# Mutating an antibody Fv against PSF1

The target was the probable DNA replication complex GINS protein PSF1 (gins1) of Dictyostelium discoideum.

Target sequence: MFTKTAIELIKELRGTDSIPHYNDTSIKATIDEMIALYEDLIKTITEHKEQKKEPFYLQHAITFHNSINRDKRCILAYLNERLNRIKEYRWSSGQSLLPDQLKERLSQNEIQFFSEYDKILTEYNSKVGLDLTIDPQPPKELYIEVRVIKELGEVVLNSGCTVNLNLNTTHFLKRSDITNLVKNGSLEHII

Starting heavy (HC) and light (LC) chains, each numbered sequentially: VH: QVQLVQSGAEVKKPGASVKVSCKAFGYTFTGYYMHWVRQAPGQGLEWVGWIYPNSGGTKYAQKFQGRVTMTRDTSISTAYMELSRLRSDDTAVYYCARLGDSYRSSGFYFDYWGQGTMVTVSS VL: DIQMTQSPSSVSASVGDRVTIACRASQSIYNYLNWYQQRPGKAPQLLIYAASSLQSGVPSRFSGSGSGTDFTLTINSLQPEDFATYYCQQYYSTPYTFGGGTKLEIK

Modelled complex:
């Protein structure tokens, strides 16, 4: 039965309010399944004549394609949810360092992600003169990620801070400071 | 309701081994780290180590490395701690404790404890 | 290993008093500190995590403060059920380590 390992990854996350140990074994097994399914798909297409003869082999090709896509979506959902939990941990802890128990659960890429996320958040907090993680319930969507669509150059925000909004750059900015710029199309909210 | 039930008291001679069990009820056993903490009579608390029941992975305090073995049986939701080459200073109450944590609260703490198992090592 | 030094080792106090218990780490543990209460013959119970966050169901007369190396537990207006032993515990780095305990006794 295809995609069983990928579905179990999702169930692991849904069964806990924690960040569980990174399941590299099941991720590798799911990727191996995707590769095998892709090879079977290519073989199925290549071995059949150009004429449509039997809906049976088309059913096999559709099954392989759908199973590959389901495995892909499961892996991406697993990784994305883990990253969201890591971000939320940074907000709830208020700390730039991870305790050993959590660090041992994360992949190297996830540890690096936390470090880079921390740098962005710390740098922004320094510019605005406050620590946004002091509140144990961080404001949802207080800051949004935006892409600059129209060249704006140096812009002075309501706080008095100056930011450079160069074309095609991305920024993590307070929503209330840039609402009009998003509305007029100068900035695009990245979801 | 979450509950941890430990095996009964043990009396051992120096040089022997003891194996304490901790049976978990009311939660997904494989989803939480299980820690062991001991307390000598009239003394404070001392961390022994942890086991992650999902993988069987363990970590021990250096003081116990080479003498302690933590295992589990996931089919009966039970963790075990075995301490070998017992000495009189191993006399203590041994607790199993579940590590609770949530990414929303950032805390890592022992939210549920077993009732404790008294191990007496008499010379 | 991170050593946790707790003071005083015991306190005599009356119902209604304010009590402060100190805990010092041998190195910075940031805010990764728990406080536990242990009644005689019972397992410890969590009061405070992350130095200052009150566990659900714990009365508001308990409070924690501090960061880095110096931490305090404060009990405002002691109640009869508060006479117990209190432990701090760091969870920044393994091995997890506890303070030596503070026994709070009725005067």
């Amino acid at each position: 039965m295809f995609t069983k390992t990928a579905i179990e990854l999702i169930k692991e996350l849904r069964g806990t309010d924690s960040i569980p140990h990174y399941n590299d074994t099941s991720i590798k097994a799911t990727i191996d399944e995707m590769i095998a399914l892709y090879e079977d798909l290519i073989k199925t297409i290549t071995e059949h004549k150009e004429q449509k003869k039997e809906p049976f082999y088309l059913q096999h090709a559709i099954t392989f394609h759908n199973s590959i896509n389901r495995d892909k979506r499961c892996i991406l959902a697993y990784l994305n949810e883990r990253l969201n939990r890591i971000k939320e941990y940074r907000w709830s802890s208020g700390q730039s360092l991870l305790p050993d128990q959590l660090k041992e659960r994360l992949s190297q890429n996830e540890i690096q992600f936390f470090s880079e996320y921390d740098k962005i958040l710390t740098e922004y907090n320094s510019k605005v003169g406050l620590d946004l993680t002091i509140d144990p319930q961080p404001p949802k969507e207080l800051y949004i990620e935006v892409r600059v669509i129209k060249e704006l150059g140096e812009v002075v925000l309501n706080s008095g801070c100056t930011v450079n909004l160069n074309l095609n750059t991305t920024h993590f900015l307070k929503r209330s400071d840039i609402t009009n710029l998003v509305k007029n199309g100068s900035l695009e909210h990245i979801i | 309701q979450v509950q941890l039930v430990q095996s009964g008291a043990e009396v051992k001679k120096p040089g022997a081994s003891v194996k304490v069990s901790c049976k978990a009820f009311g939660y997904t056993f494989t989803g939480y780290y299980m820690h062991w903490v001991r307390q000598a009579p009239g003394q404070g608390l001392e961390w022994v180590g942890w086991i992650y029941p999902n993988s069987g992975g363990t970590k021990y305090a250096q003081k116990f490395q080479g003498r302690v073995t933590m295992t589990r049986d996931t089919s009966i939701s039970t963790a075990y701690m075995e301490l070998s080459r017992l000495r009189s200073d191993d006399t203590a109450v041994y607790y199993c404790a579940r590590l609770g944590d949530s990414y929303r609260s950032s805390g890592f703490y022992f939210d549920y404890w077993g009732q404790g198992t008294m191990v007496t090592v008499s010379s | 290993d991170i050593q946790m030094t707790q003071s005083p080792s015991s306190v005599s106090a009356s119902v209604g008093d304010r009590v402060t218990i100190a805990c010092r780490a041998s190195q910075s543990i940031y805010n990764y500190l728990n406080w536990y209460q242990q009644r005689p013959g019972k397992a410890p119970q969590l009061l405070i995590y992350a130095a200052s966050s009150l566990q659900s169901g714990v009365p508001s007369r308990f409070s924690g403060s501090g960061s880095g190396t110096d931490f305090t537990l404060t009990i405002n207006s002691l109640q009869p059920e508060d006479f117990a032993t209190y432990y701090c515990q760091q969870y920044y780095s393994t091995p997890y380590t506890f303070g030596g305990g503070t026994k709070l006794e009725i005067k």

All structures and binding outcomes here were computed rather than measured.

## HC F108M and LC Y30S

HC F108 lay against target Y89, P99, Q101 and L102, and LC Y30 against target Q95 and L97. Predicted binding was essentially unchanged, so the starting design remained the template. Methionine made only glancing contacts, while serine hydrogen-bonded to target Q95. New contacts around target T16 may have offset the lost packing.

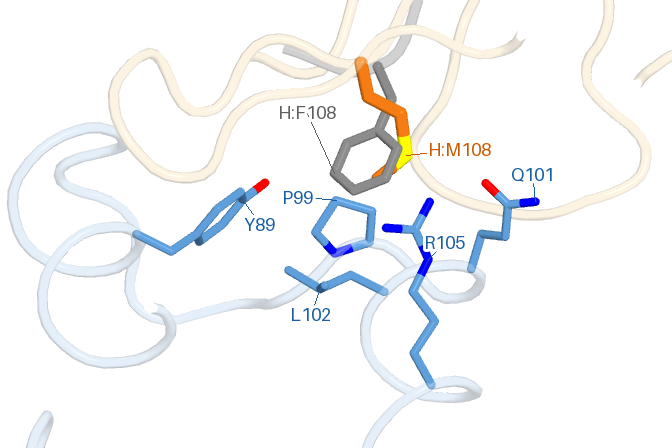
HC F108M beside target Y89, P99, Q101 and L102, with the old side chain gray, the new orange and target residues blue. The close-ups each come from a single predicted structure, whose polar contacts are dashed; a bond that most other predictions lack is treated as absent in the text.

## HC Y52H and LC Y30S

The same serine accompanied a mutation of HC Y52, which touched target H21. This candidate was a far poorer predicted binder. Histidine kept that contact, but the pose shifted and hydrogen bonds rearranged around target Y89 and S93, without clearly explaining the loss.

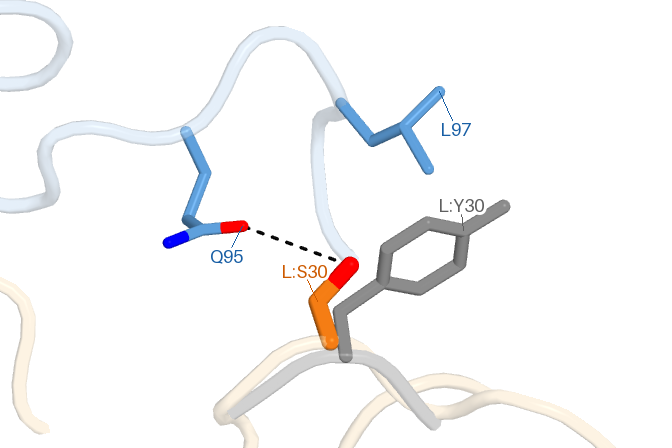
LC Y30S near target Q95 and L97, with the old binder overlaid on the new pose.

## HC G57Y and LC Y30S

Next, LC Y30S was paired with a mutation of HC G57, which had no stable target contact. Predicted binding held level. The added tyrosine reached target H21, perhaps balancing the ring removed from LC.

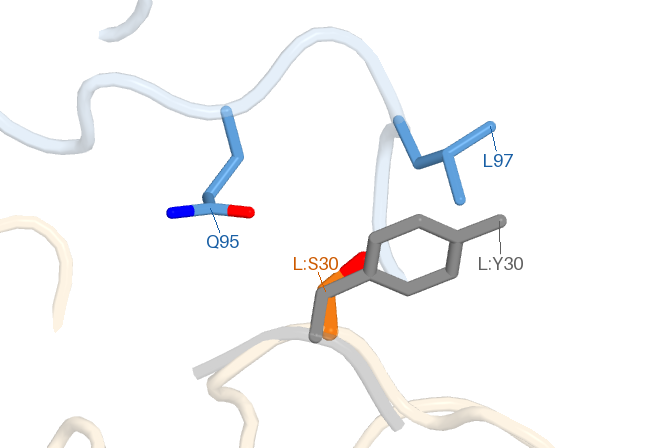
LC Y30S beside target Q95 and L97.

## HC L99E and LC Y30S

HC L99 rested against target Q101. Replacing it with glutamate, alongside LC Y30S, was predicted to diminish binding sharply. Glutamate formed a salt bridge to target R105 while HC D101 lost its own, suggesting that the two acids competed.

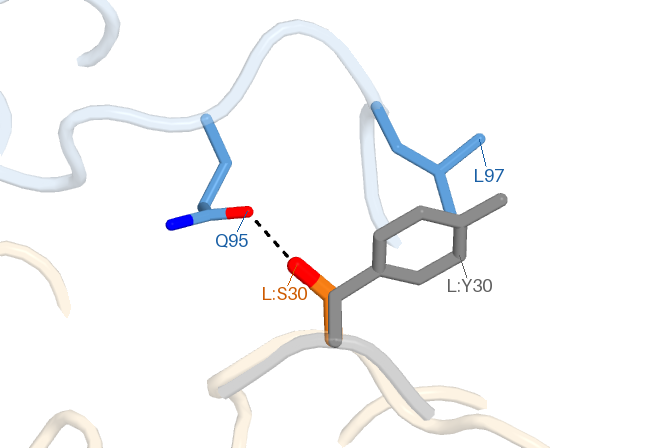
Target Q95 and L97 around LC Y30S.

## HC G107A and LC Y30S

HC G107 had no lasting target contact. Alanine there, combined with LC Y30S, left predicted binding about the same. The added methyl group found no partner, and serine still touched target Q95.

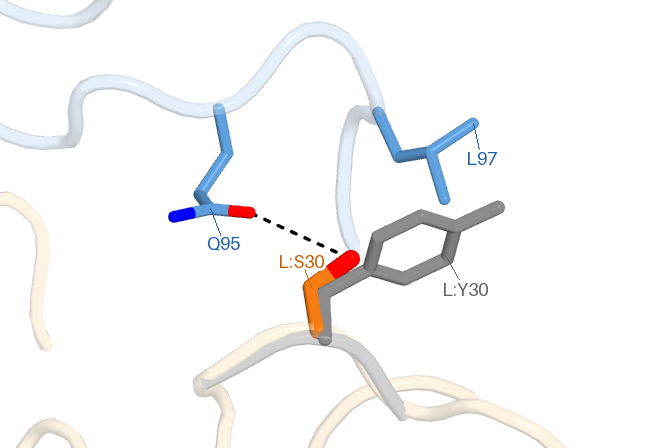
LC Y30S near target Q95 and L97, with the old binder superimposed.

## LC Y30G

This mutation alone removed the ring lying against target Q95 and L97. Predicted binding was stronger, and the candidate became the template. Glycine only grazed target Q95, but LC N31 gained a backbone hydrogen bond to that residue and LC Y32 settled against target L97. Glycine's flexibility probably let its neighbors fit better.

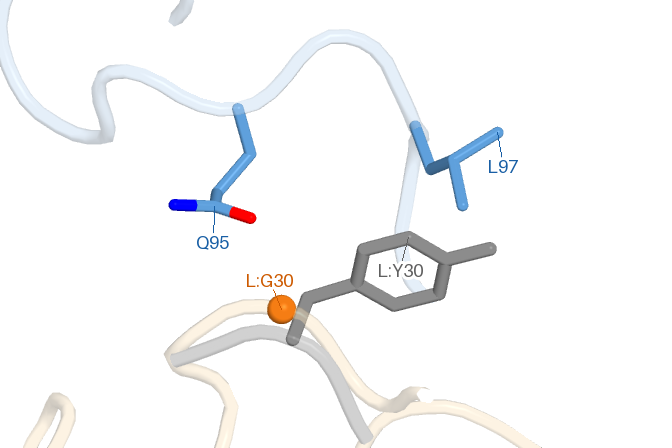
LC Y30G beside target Q95 and L97.

## HC S102T and LC G30S

HC S102 hydrogen-bonded to target D17 at both backbone and side chain, while LC G30 grazed target Q95. Predicted binding became much weaker. Threonine kept only the backbone bond, and serine added no firm contact. Crowding by threonine's methyl group and the loss of glycine may both have contributed.

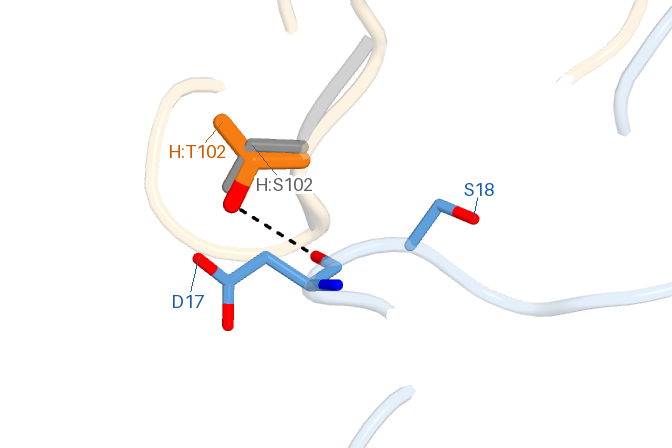
HC S102T beside target D17 and S18.

## HC L99Q and HC S106A

HC L99 touched target Q101, and HC S106 sat against target Y89, S92 and S93. The pair of mutations was predicted to boost binding slightly and was carried forward. In a shifted pose, glutamine hydrogen-bonded to target Q101, while alanine preserved the packing but lost a backbone hydrogen bond. A neutral amide may suit this polar site, although neither mutation was tested alone.

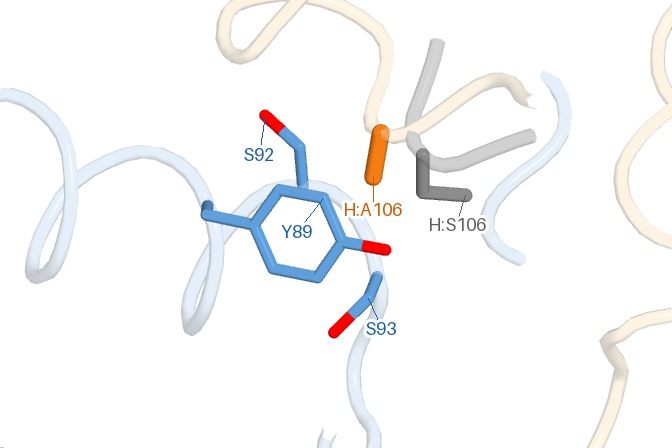
HC S106A against target Y89, S92 and S93.

## HC Q99L, HC A106S and LC G30D

This candidate reverted HC Q99, bonded to target Q101, and HC A106, beside target Y89, and replaced the glycine near target Q95. It was a poorer predicted binder. Leucine lost the hydrogen bond, and aspartate leaned on target Q95. The drop exceeded the previous slight gain, casting suspicion on aspartate.

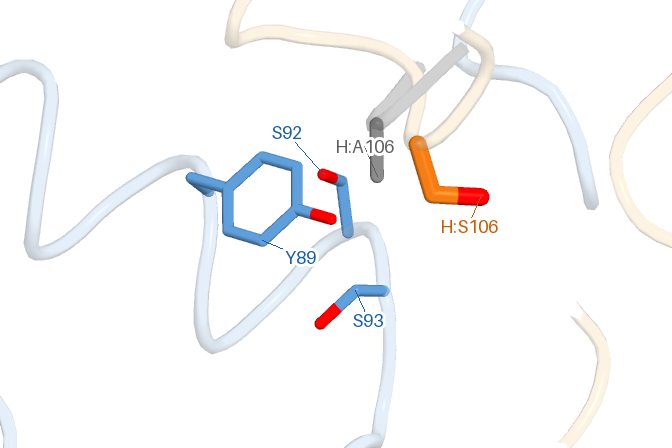
HC A106S near target Y89, S92 and S93, with the old binder superimposed.

## HC W50Q, HC D101S and LC A50V

HC W50 brushed target Q101 and E104, HC D101 bonded to target S18 and R105, and LC A50 had no steady partner. Predicted binding hardly moved. Serine gave up the salt bridge, glutamine remained marginal and valine made no contact. Gains elsewhere, including LC Y32 against target Y89, possibly compensated.

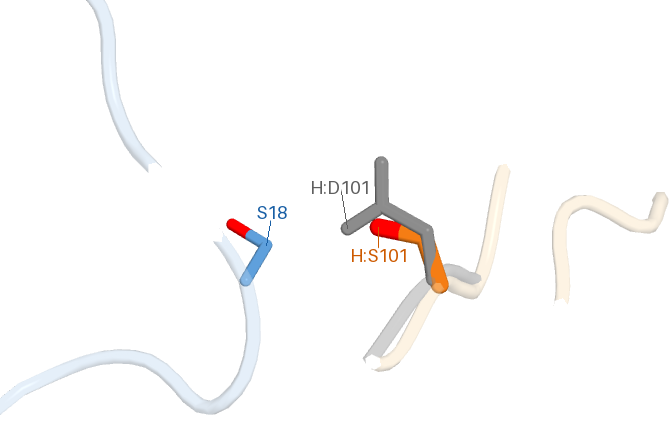
HC D101S near target S18, with the old binder superimposed.

## HC S105N and LC A50R

HC S105 skimmed target S92, while LC A50 stood clear. The candidate was a comparable predicted binder and was not retained. Asparagine stayed peripheral, and arginine hydrogen-bonded to the backbone of target S92, apparently too little to matter.

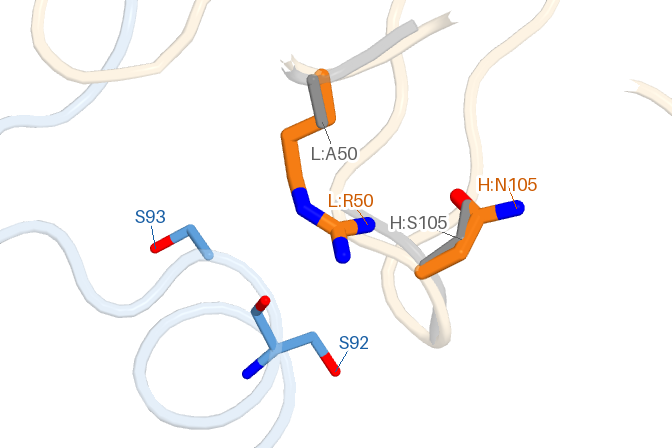
LC A50R and HC S105N beside target S92 and S93.

## HC S105N, LC A50K, LC T94Y and LC Y96W

The same two positions changed along with LC T94 and LC Y96, which lightly touched target D100 and Q101, respectively. Predicted binding was stronger, and all four mutations entered the template.

Tyrosine spread across target D100, Q101 and E104, adding a hydrogen bond to E104 and a backbone bond with D100. Tryptophan pressed against target Q101, lysine bonded to the backbone of target S92, and asparagine remained marginal. Since the previous, similar pair had made no difference, the larger aromatic side chains plausibly helped, though no mutation was isolated.

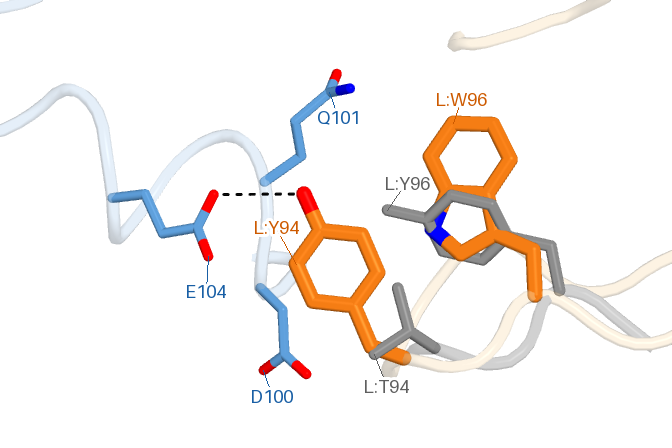
LC T94Y and LC Y96W beside target D100, Q101 and E104.

## LC G30D

Only the glycine skirting target Q95 was replaced. This was predicted to diminish binding. Aspartate contacted target Q95 more closely, but LC Y92 lost its hold on target L98 and P99. Again, a side chain here seemed to compromise the fit of nearby residues.

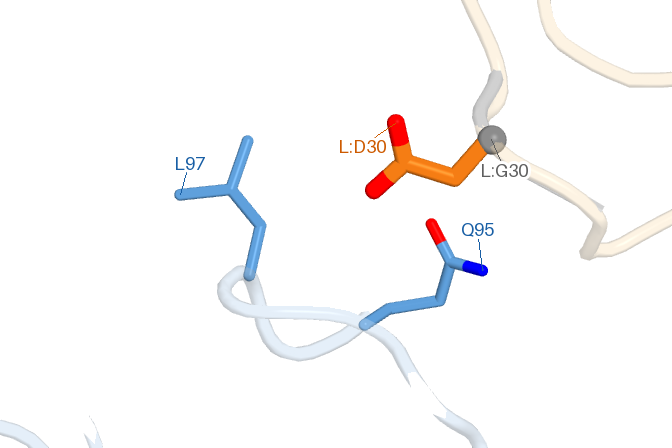
LC G30D near target Q95 and L97, with the old binder superimposed.

## HC G100V, LC S28D and LC Q55E

None of the original residues consistently touched the target. Predicted binding stayed similar, and the template was kept. Only aspartate came within reach, of target L97, so these positions probably contributed little.

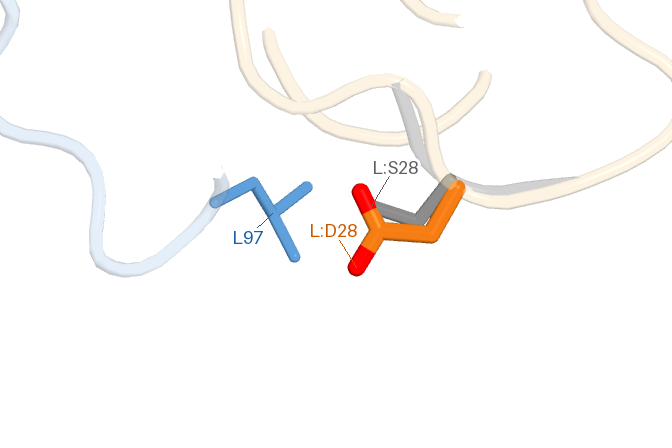
LC S28D near target L97, with the old binder superimposed.

## HC Q99G, LC K50S and LC Y92W

HC Q99 and LC K50 hydrogen-bonded to target Q101 and S92, respectively, while LC Y92 lay along target L97 to D100. The result was a poorer predicted binder. Tryptophan reproduced tyrosine's contacts, but glycine and serine no longer reached the target, making their lost bonds the likelier cause.

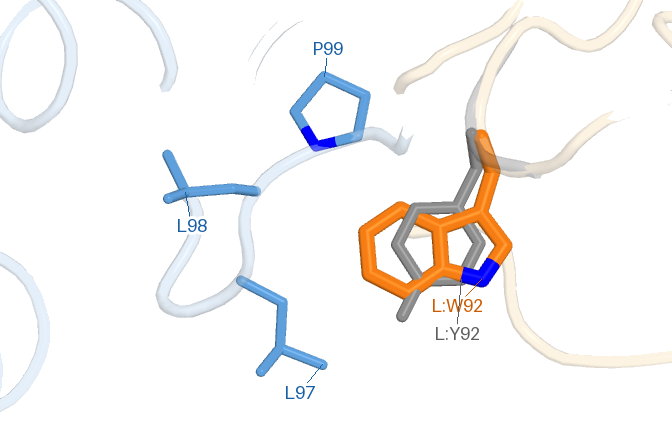
LC Y92W against target L97, L98 and P99.

## HC L99Q, S105N and S106A with LC Y30G, A50K, T94Y and Y96W

The best design carried these seven mutations and had far stronger predicted binding than the start, with a confidently modelled interface.

Final sequence: VH: QVQLVQSGAEVKKPGASVKVSCKAFGYTFTGYYMHWVRQAPGQGLEWVGWIYPNSGGTKYAQKFQGRVTMTRDTSISTAYMELSRLRSDDTAVYYCARQGDSYRNAGFYFDYWGQGTMVTVSS VL: DIQMTQSPSSVSASVGDRVTIACRASQSIGNYLNWYQQRPGKAPQLLIYKASSLQSGVPSRFSGSGSGTDFTLTINSLQPEDFATYYCQQYYSYPWTFGGGTKLEIK

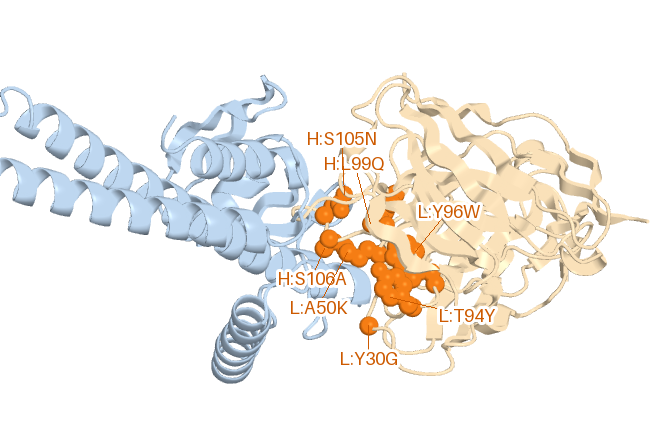
The final complex, with the target pale blue, the binder pale orange and mutated side chains as orange spheres.

The predictions favored broad aromatic packing: HC Y103 across target D17 to I19, R85 and E88; HC F108 among target Y89, P99 and L102; LC Y32 and Y92 around target L97 and P99; and LC Y94 and W96 at target Q101. Salt bridges joined HC K59, D101 and R104 to target E104, R105 and D17, respectively, although the HC D101 bridge proved dispensable in one combination.

They also favored glycine at LC 30 and, within combinations, a neutral amide at HC 99, a small residue at HC 106 and a long hydrogen-bond donor at LC 50. They argued against aspartate at LC 30 and, less certainly because other mutations came along, against glutamate or glycine at HC 99, histidine at HC 52 and threonine at HC 102.